# Designing a minibinder for mannosyltransferase B

The target is mannosyltransferase B from *Ferroplasma acidarmanus*.

Target sequence: MSSKEQLRKELGLPLDKKLILSVSSDQPRKNIPMVKSVMDNLDSSFKLVRVGIPVGDSITFNDVDTVKINKIYNASDMLFLPTLEEGFGYPVVEAFKTGLPVLTSNIDVIKEVSNGAALLVNPEELKENVEGIYGIMDNHEYYVKKGYERAKYYASSTIKEKLISYYNGIL

Starting binder, the first reference: SQEEYERDKKLFKAIREVIKKYIAELKNGGNPEIKKEYFREFIRLAKQLSEKEDALGAAHYFVFKIQEVKNQ

In silico complex, binder last:
Amino acid sequence: MSSKEQLRKELGLPLDKKLILSVSSDQPRKNIPMVKSVMDNLDSSFKLVRVGIPVGDSITFNDVDTVKINKIYNASDMLFLPTLEEGFGYPVVEAFKTGLPVLTSNIDVIKEVSNGAALLVNPEELKENVEGIYGIMDNHEYYVKKGYERAKYYASSTIKEKLISYYNGIL
Amino acid sequence: SQEEYERDKKLFKAIREVIKKYIAELKNGGNPEIKKEYFREFIRLAKQLSEKEDALGAAHYFVFKIQEVKNQ
């Protein structure tokens, strides 16, 4: 039994589905309606895993600690983040660190953060996002490799800590 | 709310423009007082974002851009 299969059993996740992970609050900029619309247009082999509020018939987790979120990333097949705006895009970097392929938005901040390691689509075009899901799955190993390569750029975990301290220290 | 989203959208755009100006000044050997002025403007704008998480994200992006320059 693979480690992914063991994690899925531990987390109560289906073994026979392609698991799309979505991590976000319900802020309008997170574009949750697009997540729902995309899932409604995928075949039944796909299942949505949510960290945050439920979306459709998603399997939903909330109040997850650092250990559990890492398990959820490693249990999933891809990250889907069709955000309209981000300050940084933390879930993208976290996915890269776990070798989780990423489909996300073609916006300037994401282009810079991902540096070609994610598949980028227009977050407002349903067809483009649906095709992107299949594109990730059809090229899965390529995006796993690209994610790990980009993760090396983010090897230090102290950047987030420095930012929080820096921002709060000025207040 | 949709009003908060529209307001925050404008703020994010303004924040990224200020960061861009700071980075341009940094690359050119940078006048410390001009950089400090842009930094103060960044703080003023980031404080106006509806969610603290968004302000922290914007700060993370700013430091990311600074480190990008220093690593070159």

All structures and binding effects here come from computation, not measurement.

## 1. What happens to binding if we go with K47R+E51D+G57D+H60F?

Predicted binding is roughly unchanged. In helix 3, F60 still packs against target Y90 and I159 but lacks histidine's hydrogen bond to Y90. D57 reaches target F88, though near the like-charged E86, while R47 and D51 make little contact. Gains and losses may cancel.

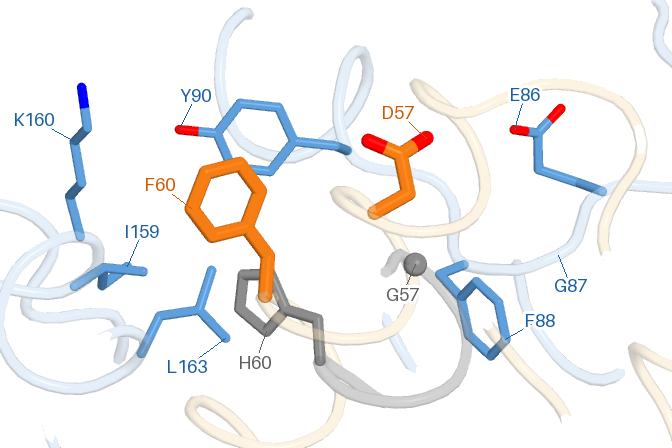
H60F and G57D near target E86, F88 and Y90, with old side chains gray, new ones orange and target residues blue. Throughout, dashed lines are the polar contacts of just the one model drawn; the discussion ignores those that don't recur across predictions.

## 2. True or false: S1F+R16I+E51P+Y61W would outperform the reference?

False, it is predicted to underperform, and no reliable binding arrangement emerges. The replacements remove R16's salt bridge to target E85 and Y61's hydroxyl, near target E112, but none can be blamed individually.

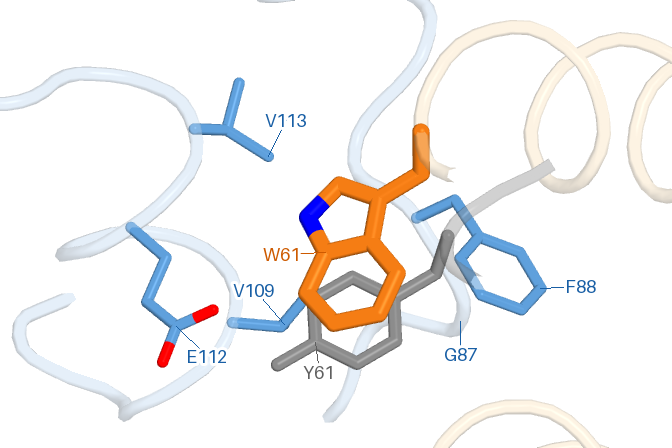
Y61W near target F88, V109 and E112.

## 3. Is F12Y+L56I+V63I+E68S a tighter or looser binder?

Neither; predicted affinity about matches the reference. S68 trades likely repulsion from target E112 for a hydrogen bond to Y153, but I56 loses leucine's packing against target Y167. Y12 and I63 keep their predecessors' partners.

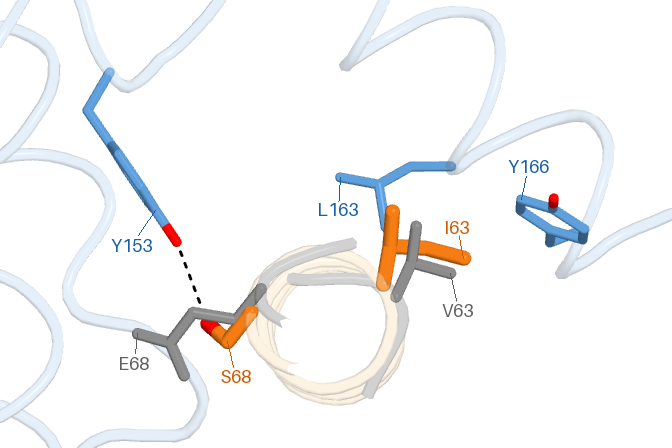
V63I and E68S near target Y153, L163 and Y166.

## 4. What does A46V do to binding?

Predicted binding improves, and this becomes the reference. Position 46, in helix 2, has no lasting target contact before or after, so the effect is presumably indirect. The binder repositions: in helix 1, I15 and R16 now pack against target F88, and R16 exchanges its salt bridge to target E85 for a hydrogen bond to the G87 backbone.

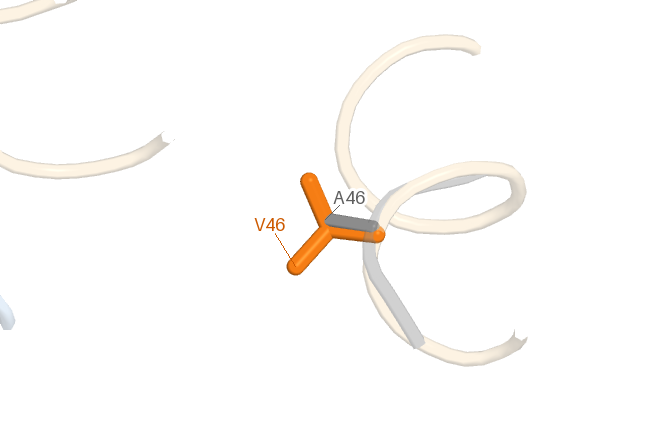
A46V, with the old binder laid onto the new pose and no target residue close enough to draw.

## 5. True or false: G57D would beat the reference?

False, it is predicted to bind more weakly. Aspartate hydrogen-bonds to the target backbone from G87 to Y90, but sits near the negative E86, and helix 1 loses its new hold on F88. Glycine may suit this pose by adding neither bulk nor charge.

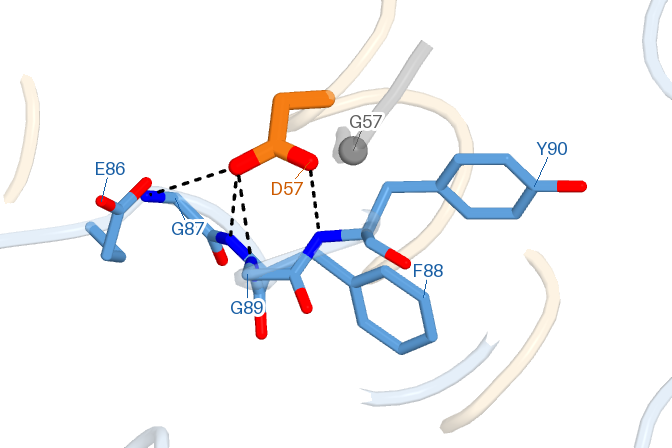
G57D beside target E86 through Y90.

## 6. Does A58Y bind more tightly or more loosely?

More loosely, by prediction. Alanine in helix 3 rests against target F88, whereas tyrosine contacts G87 and hydrogen-bonds to E85. The binder shifts and I15 leaves target F88, suggesting that the ring is too large here.

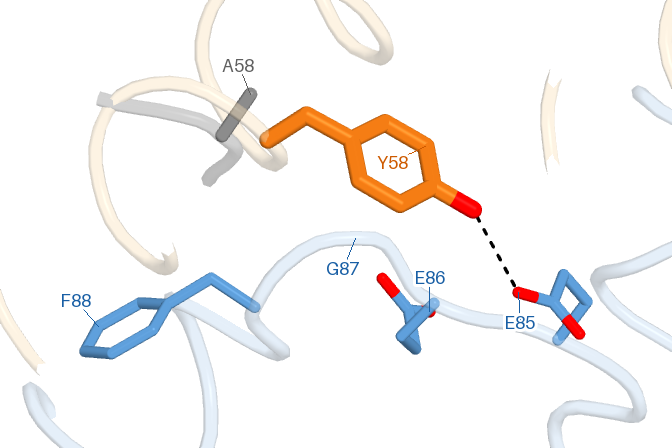
A58Y near target E85, G87 and F88.

## 7. What happens with R40W+E51Y+E53Y?

Predicted binding gets much weaker. The binder's E51, in a loop, and E53, in helix 3, form salt bridges to target R29 and K30 respectively, which neutral tyrosines cannot preserve. W40 also loses arginine's hydrogen bond to target Y167. Aromatic packing seems a poor substitute for these polar pairings.

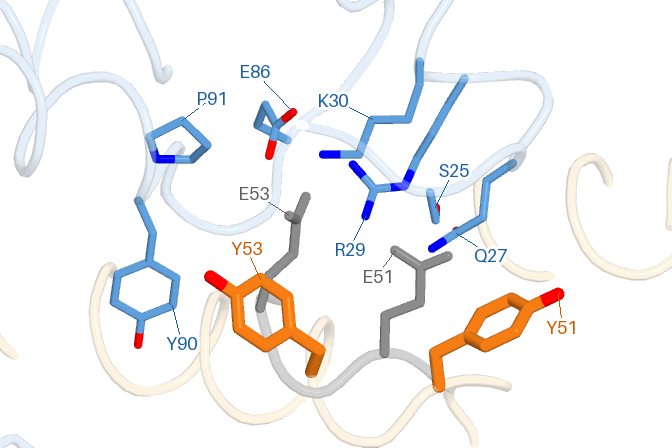
E53Y and E51Y near target Q27, R29, K30 and Y90.

## 8. True or false: E53D+A58S+F64M would outperform the reference?

False, it is expected to underperform. D53 loses the bridge to target K30, perhaps because aspartate is too short. S58 no longer packs against target F88, and M64 contacts target Y153 instead of R150 and Y154.

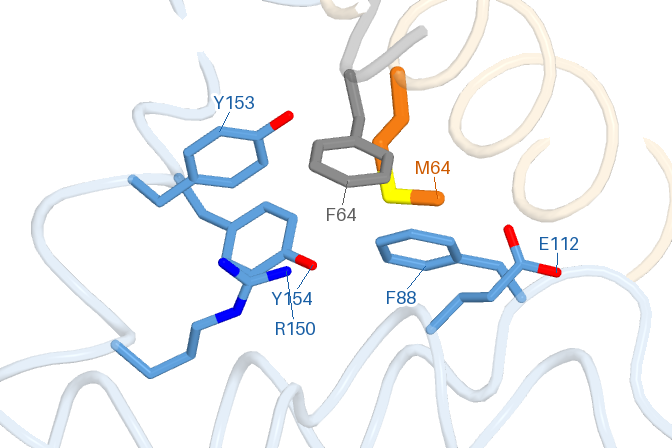
F64M near target R150, Y153 and Y154.

## 9. Is K70L tighter or looser than the reference?

Looser, in the model. Near the binder's end, lysine only grazes target Y166 and L171, and leucine makes no lasting contact. Helix 1 slips off target F88, but the local contacts do not explain why.

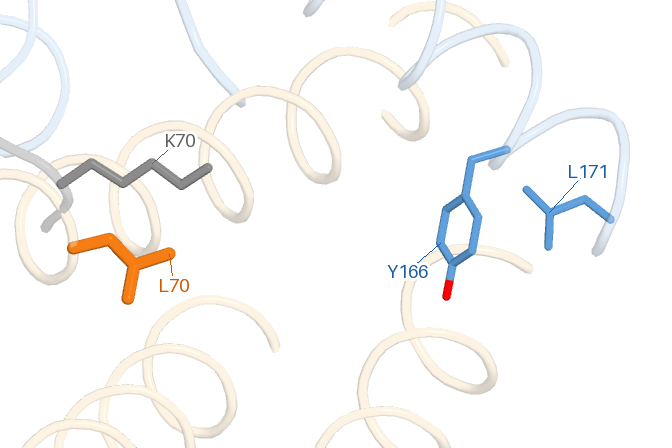
K70L near target Y166 and L171.

## 10. How does binding respond to Y5F+R16L+Y61W?

It is predicted to fall sharply. Packing survives, and W61 even adds target V113, but each replacement loses a hydrogen bond: Y5 to target E85, R16 to the G87 backbone and Y61 to E112. Together, those bonds probably matter more than the extra hydrophobic surface.

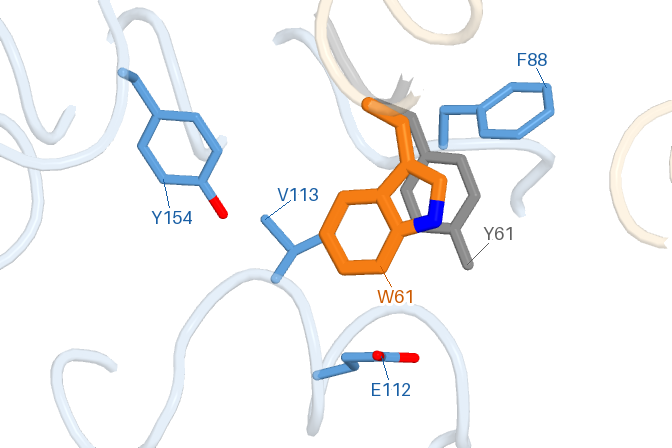
Y61W near target F88, E112 and V113.

## 11. True or false: D54A would beat the reference?

False, the two are predicted to tie. Alanine in helix 3 gives up a salt bridge to target R29 but also removes a negative charge near target E86. The binder shifts and its E53 pairs with R29, which may compensate.

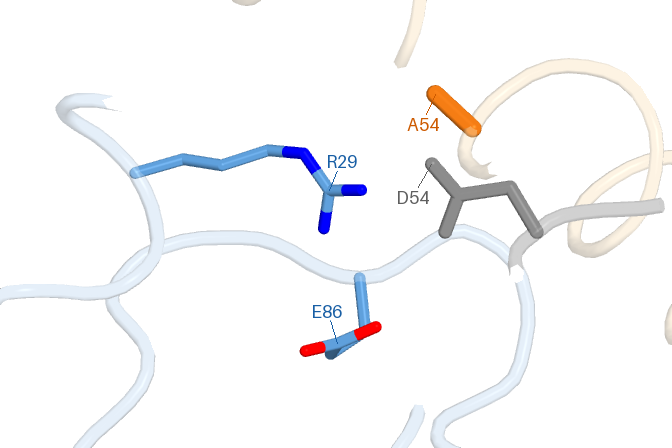
D54A near target R29 and E86.

## 12. Is R16F+E51D+G57D+V63N tighter or looser?

Far looser by prediction, with no dependable placement on the target. F16 cannot supply arginine's hydrogen bond to target G87, and N63 puts a polar group where valine packs against target I159, L163 and Y166. G57D is already unfavorable alone, but each replacement's share is unknown.

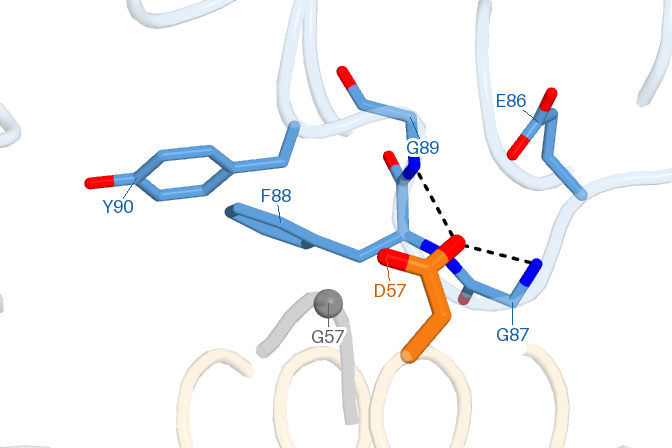
G57D near target E86, G87 and F88.

## 13. What happens if we go with F39I+A58I+H60E+I66Y?

Predicted binding weakens. E60 places a charge against target F88, Y90 and I159, a largely hydrophobic patch that probably suits it poorly. I58 loses alanine's packing on target F88. I39 moves from target L163 and Y167 to Y166 and I170, while Y66 keeps its contact with Y166.

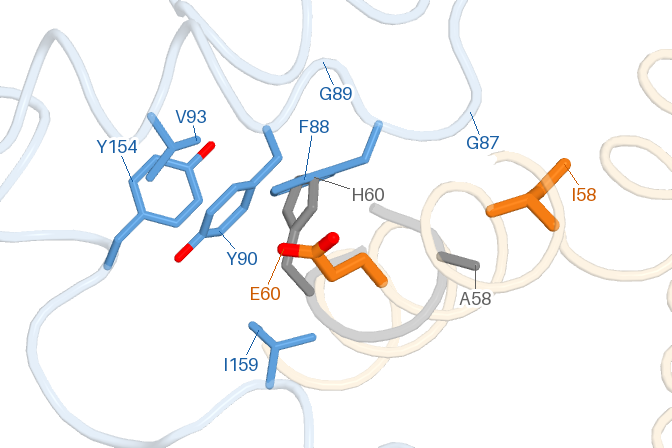
H60E and A58I near target G87, F88, Y90 and I159.

## 14. True or false: Y61E would outperform the reference?

False, it is predicted to underperform. In helix 3, tyrosine packs against target F88 and E112 and hydrogen-bonds to the latter. Glutamate keeps only F88, plausibly because a negative side chain is a poor partner for E112.

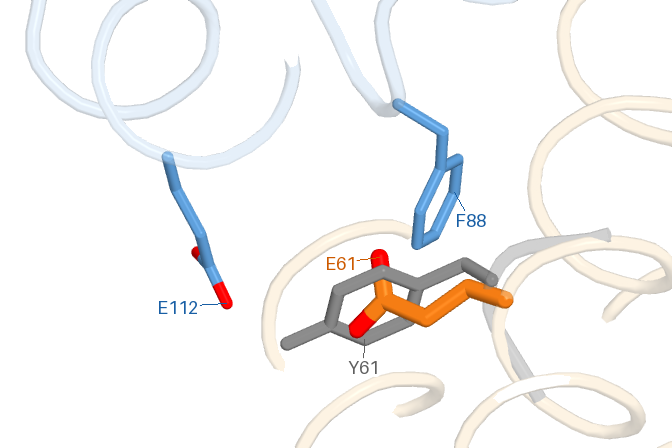
Y61E near target F88 and E112.

## 15. Does E51Q+A58W+Q67D tighten or loosen binding?

It loosens predicted binding. D67 gains a salt bridge to target K162 and a hydrogen bond to Y166. However, neutral Q51 loses the bonds to target R29 and S25, and bulky W58 contacts target G87 instead of F88. These losses appear to dominate.

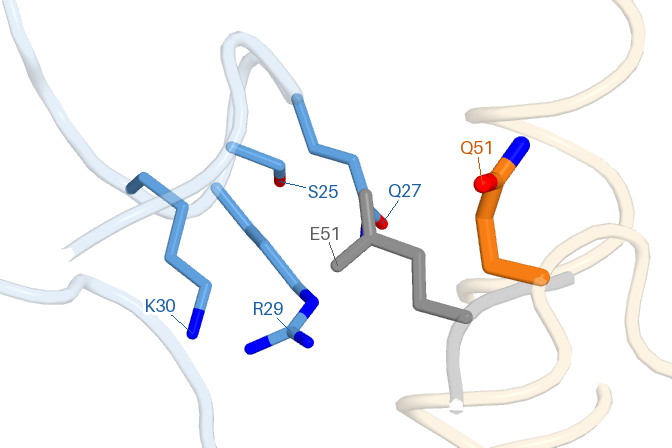
E51Q near target S25, Q27 and R29.

## 16. What does K9V+R16H+D54E+H60F do to binding?

Predicted binding improves, so all four replacements carry forward. V9 packs against target E85, and H16 preserves both the G87 backbone bond and F88 packing. E54 keeps its bridge to target R29 and adds packing there. F60 adds target Y154 to Y90, V93 and I159, surroundings that should suit a nonpolar ring. H60F also appears in candidate 1's tie, however, and cannot be credited alone.

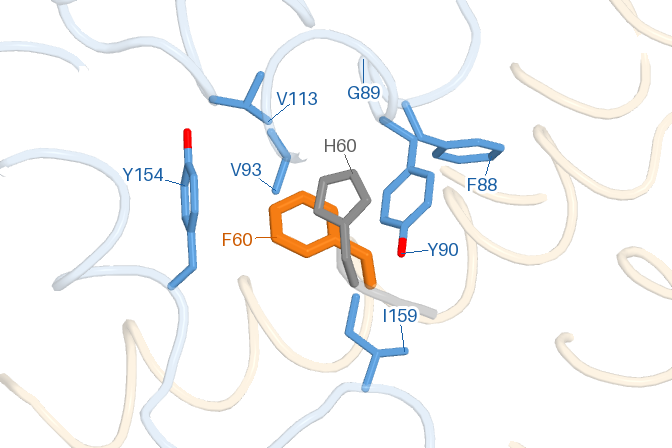
H60F among target Y90, V93, Y154 and I159.

## 17. True or false: Y5Q+E54D+K65H would beat the reference?

True, it is predicted to bind better and becomes the reference. Q5 keeps target P28 and R29, adds Q27 and hydrogen-bonds to the R29 backbone. Position 54 returns to aspartate with its salt bridge intact, and H65 swaps a salt bridge to target E112 for a hydrogen bond. The binder's E51 also gains a hydrogen bond to target Q27, so better polar pairing may explain the gain.

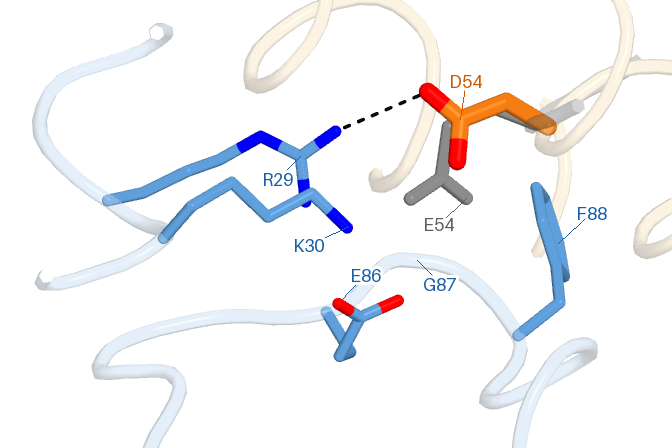
E54D near target R29, K30 and E86.

## 18. Is E53D+L56Y+A58L+V63P tighter or looser?

Much looser by prediction, and the binder finds no convincing position. Proline may disrupt helix 3 where valine packs against target L163. D53 shortens the side chain that reaches target K30, while Y56 and L58 add bulk at the contacts with target Y90 and F88. Any of these could contribute.

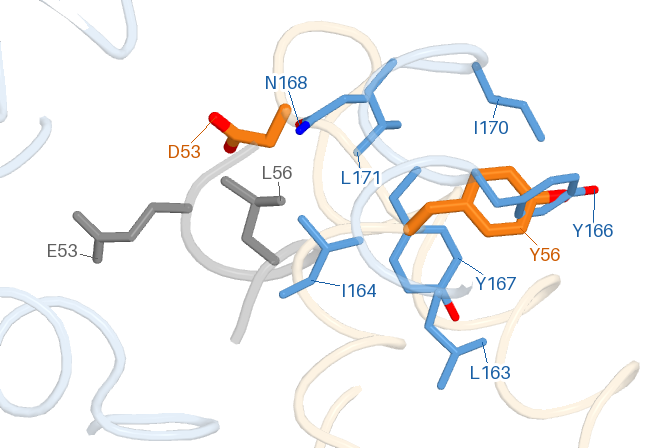
E53D and L56Y, with the variant laid onto the earlier design's pose and target residues including L163, Y166 and Y167.

## What does this target want from a binder?

Candidate 17 is the best overall, with a confidently modelled interface and far better predicted binding than the start. It carries Y5Q+K9V+R16H+A46V+H60F+K65H.

Final binder: SQEEQERDVKLFKAIHEVIKKYIAELKNGGNPEIKKEYFREFIRLVKQLSEKEDALGAAFYFVFHIQEVKNQ

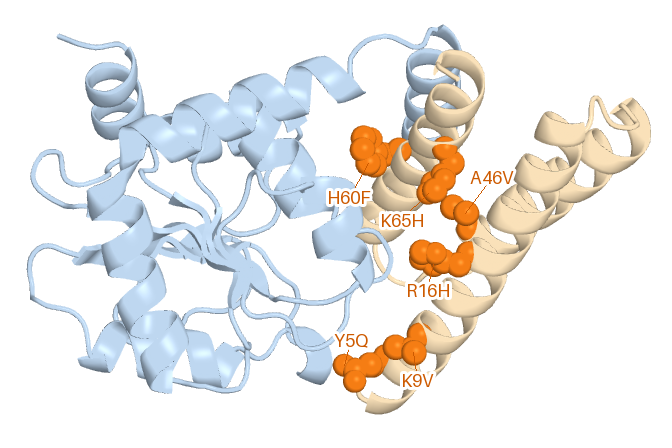
The final complex, with the target pale blue, the binder pale orange and side chains that differ from the start as orange spheres.

The predictions favor surrounding target F88 with binder F12, I15, H16, a small A58 and Y61. Position 16 seems to need a hydrogen-bond donor for the target G87 backbone, such as histidine or arginine. Tyrosine at 61 both packs and bonds to target E112. Further hydrophobic contact comes from binder F60 and F64 around target Y154, L56 against Y90, and F39 and V63 against L163.

At the target's polar stretch from S25 to K30, the favored designs keep glutamates at binder positions 51 and 53 and add glutamine at 5. Position 54 is more forgiving, accepting aspartate, glutamate or alanine. Valine at 46 helps without direct contact.

The predictions disfavor aspartate at 57, tyrosine at 58, glutamate at 61 and leucine at 70, each tried alone. Evidence from combinations also argues against other bulky residues at 58, nonpolar residues at 16, neutral ones at 51, and asparagine or proline at 63.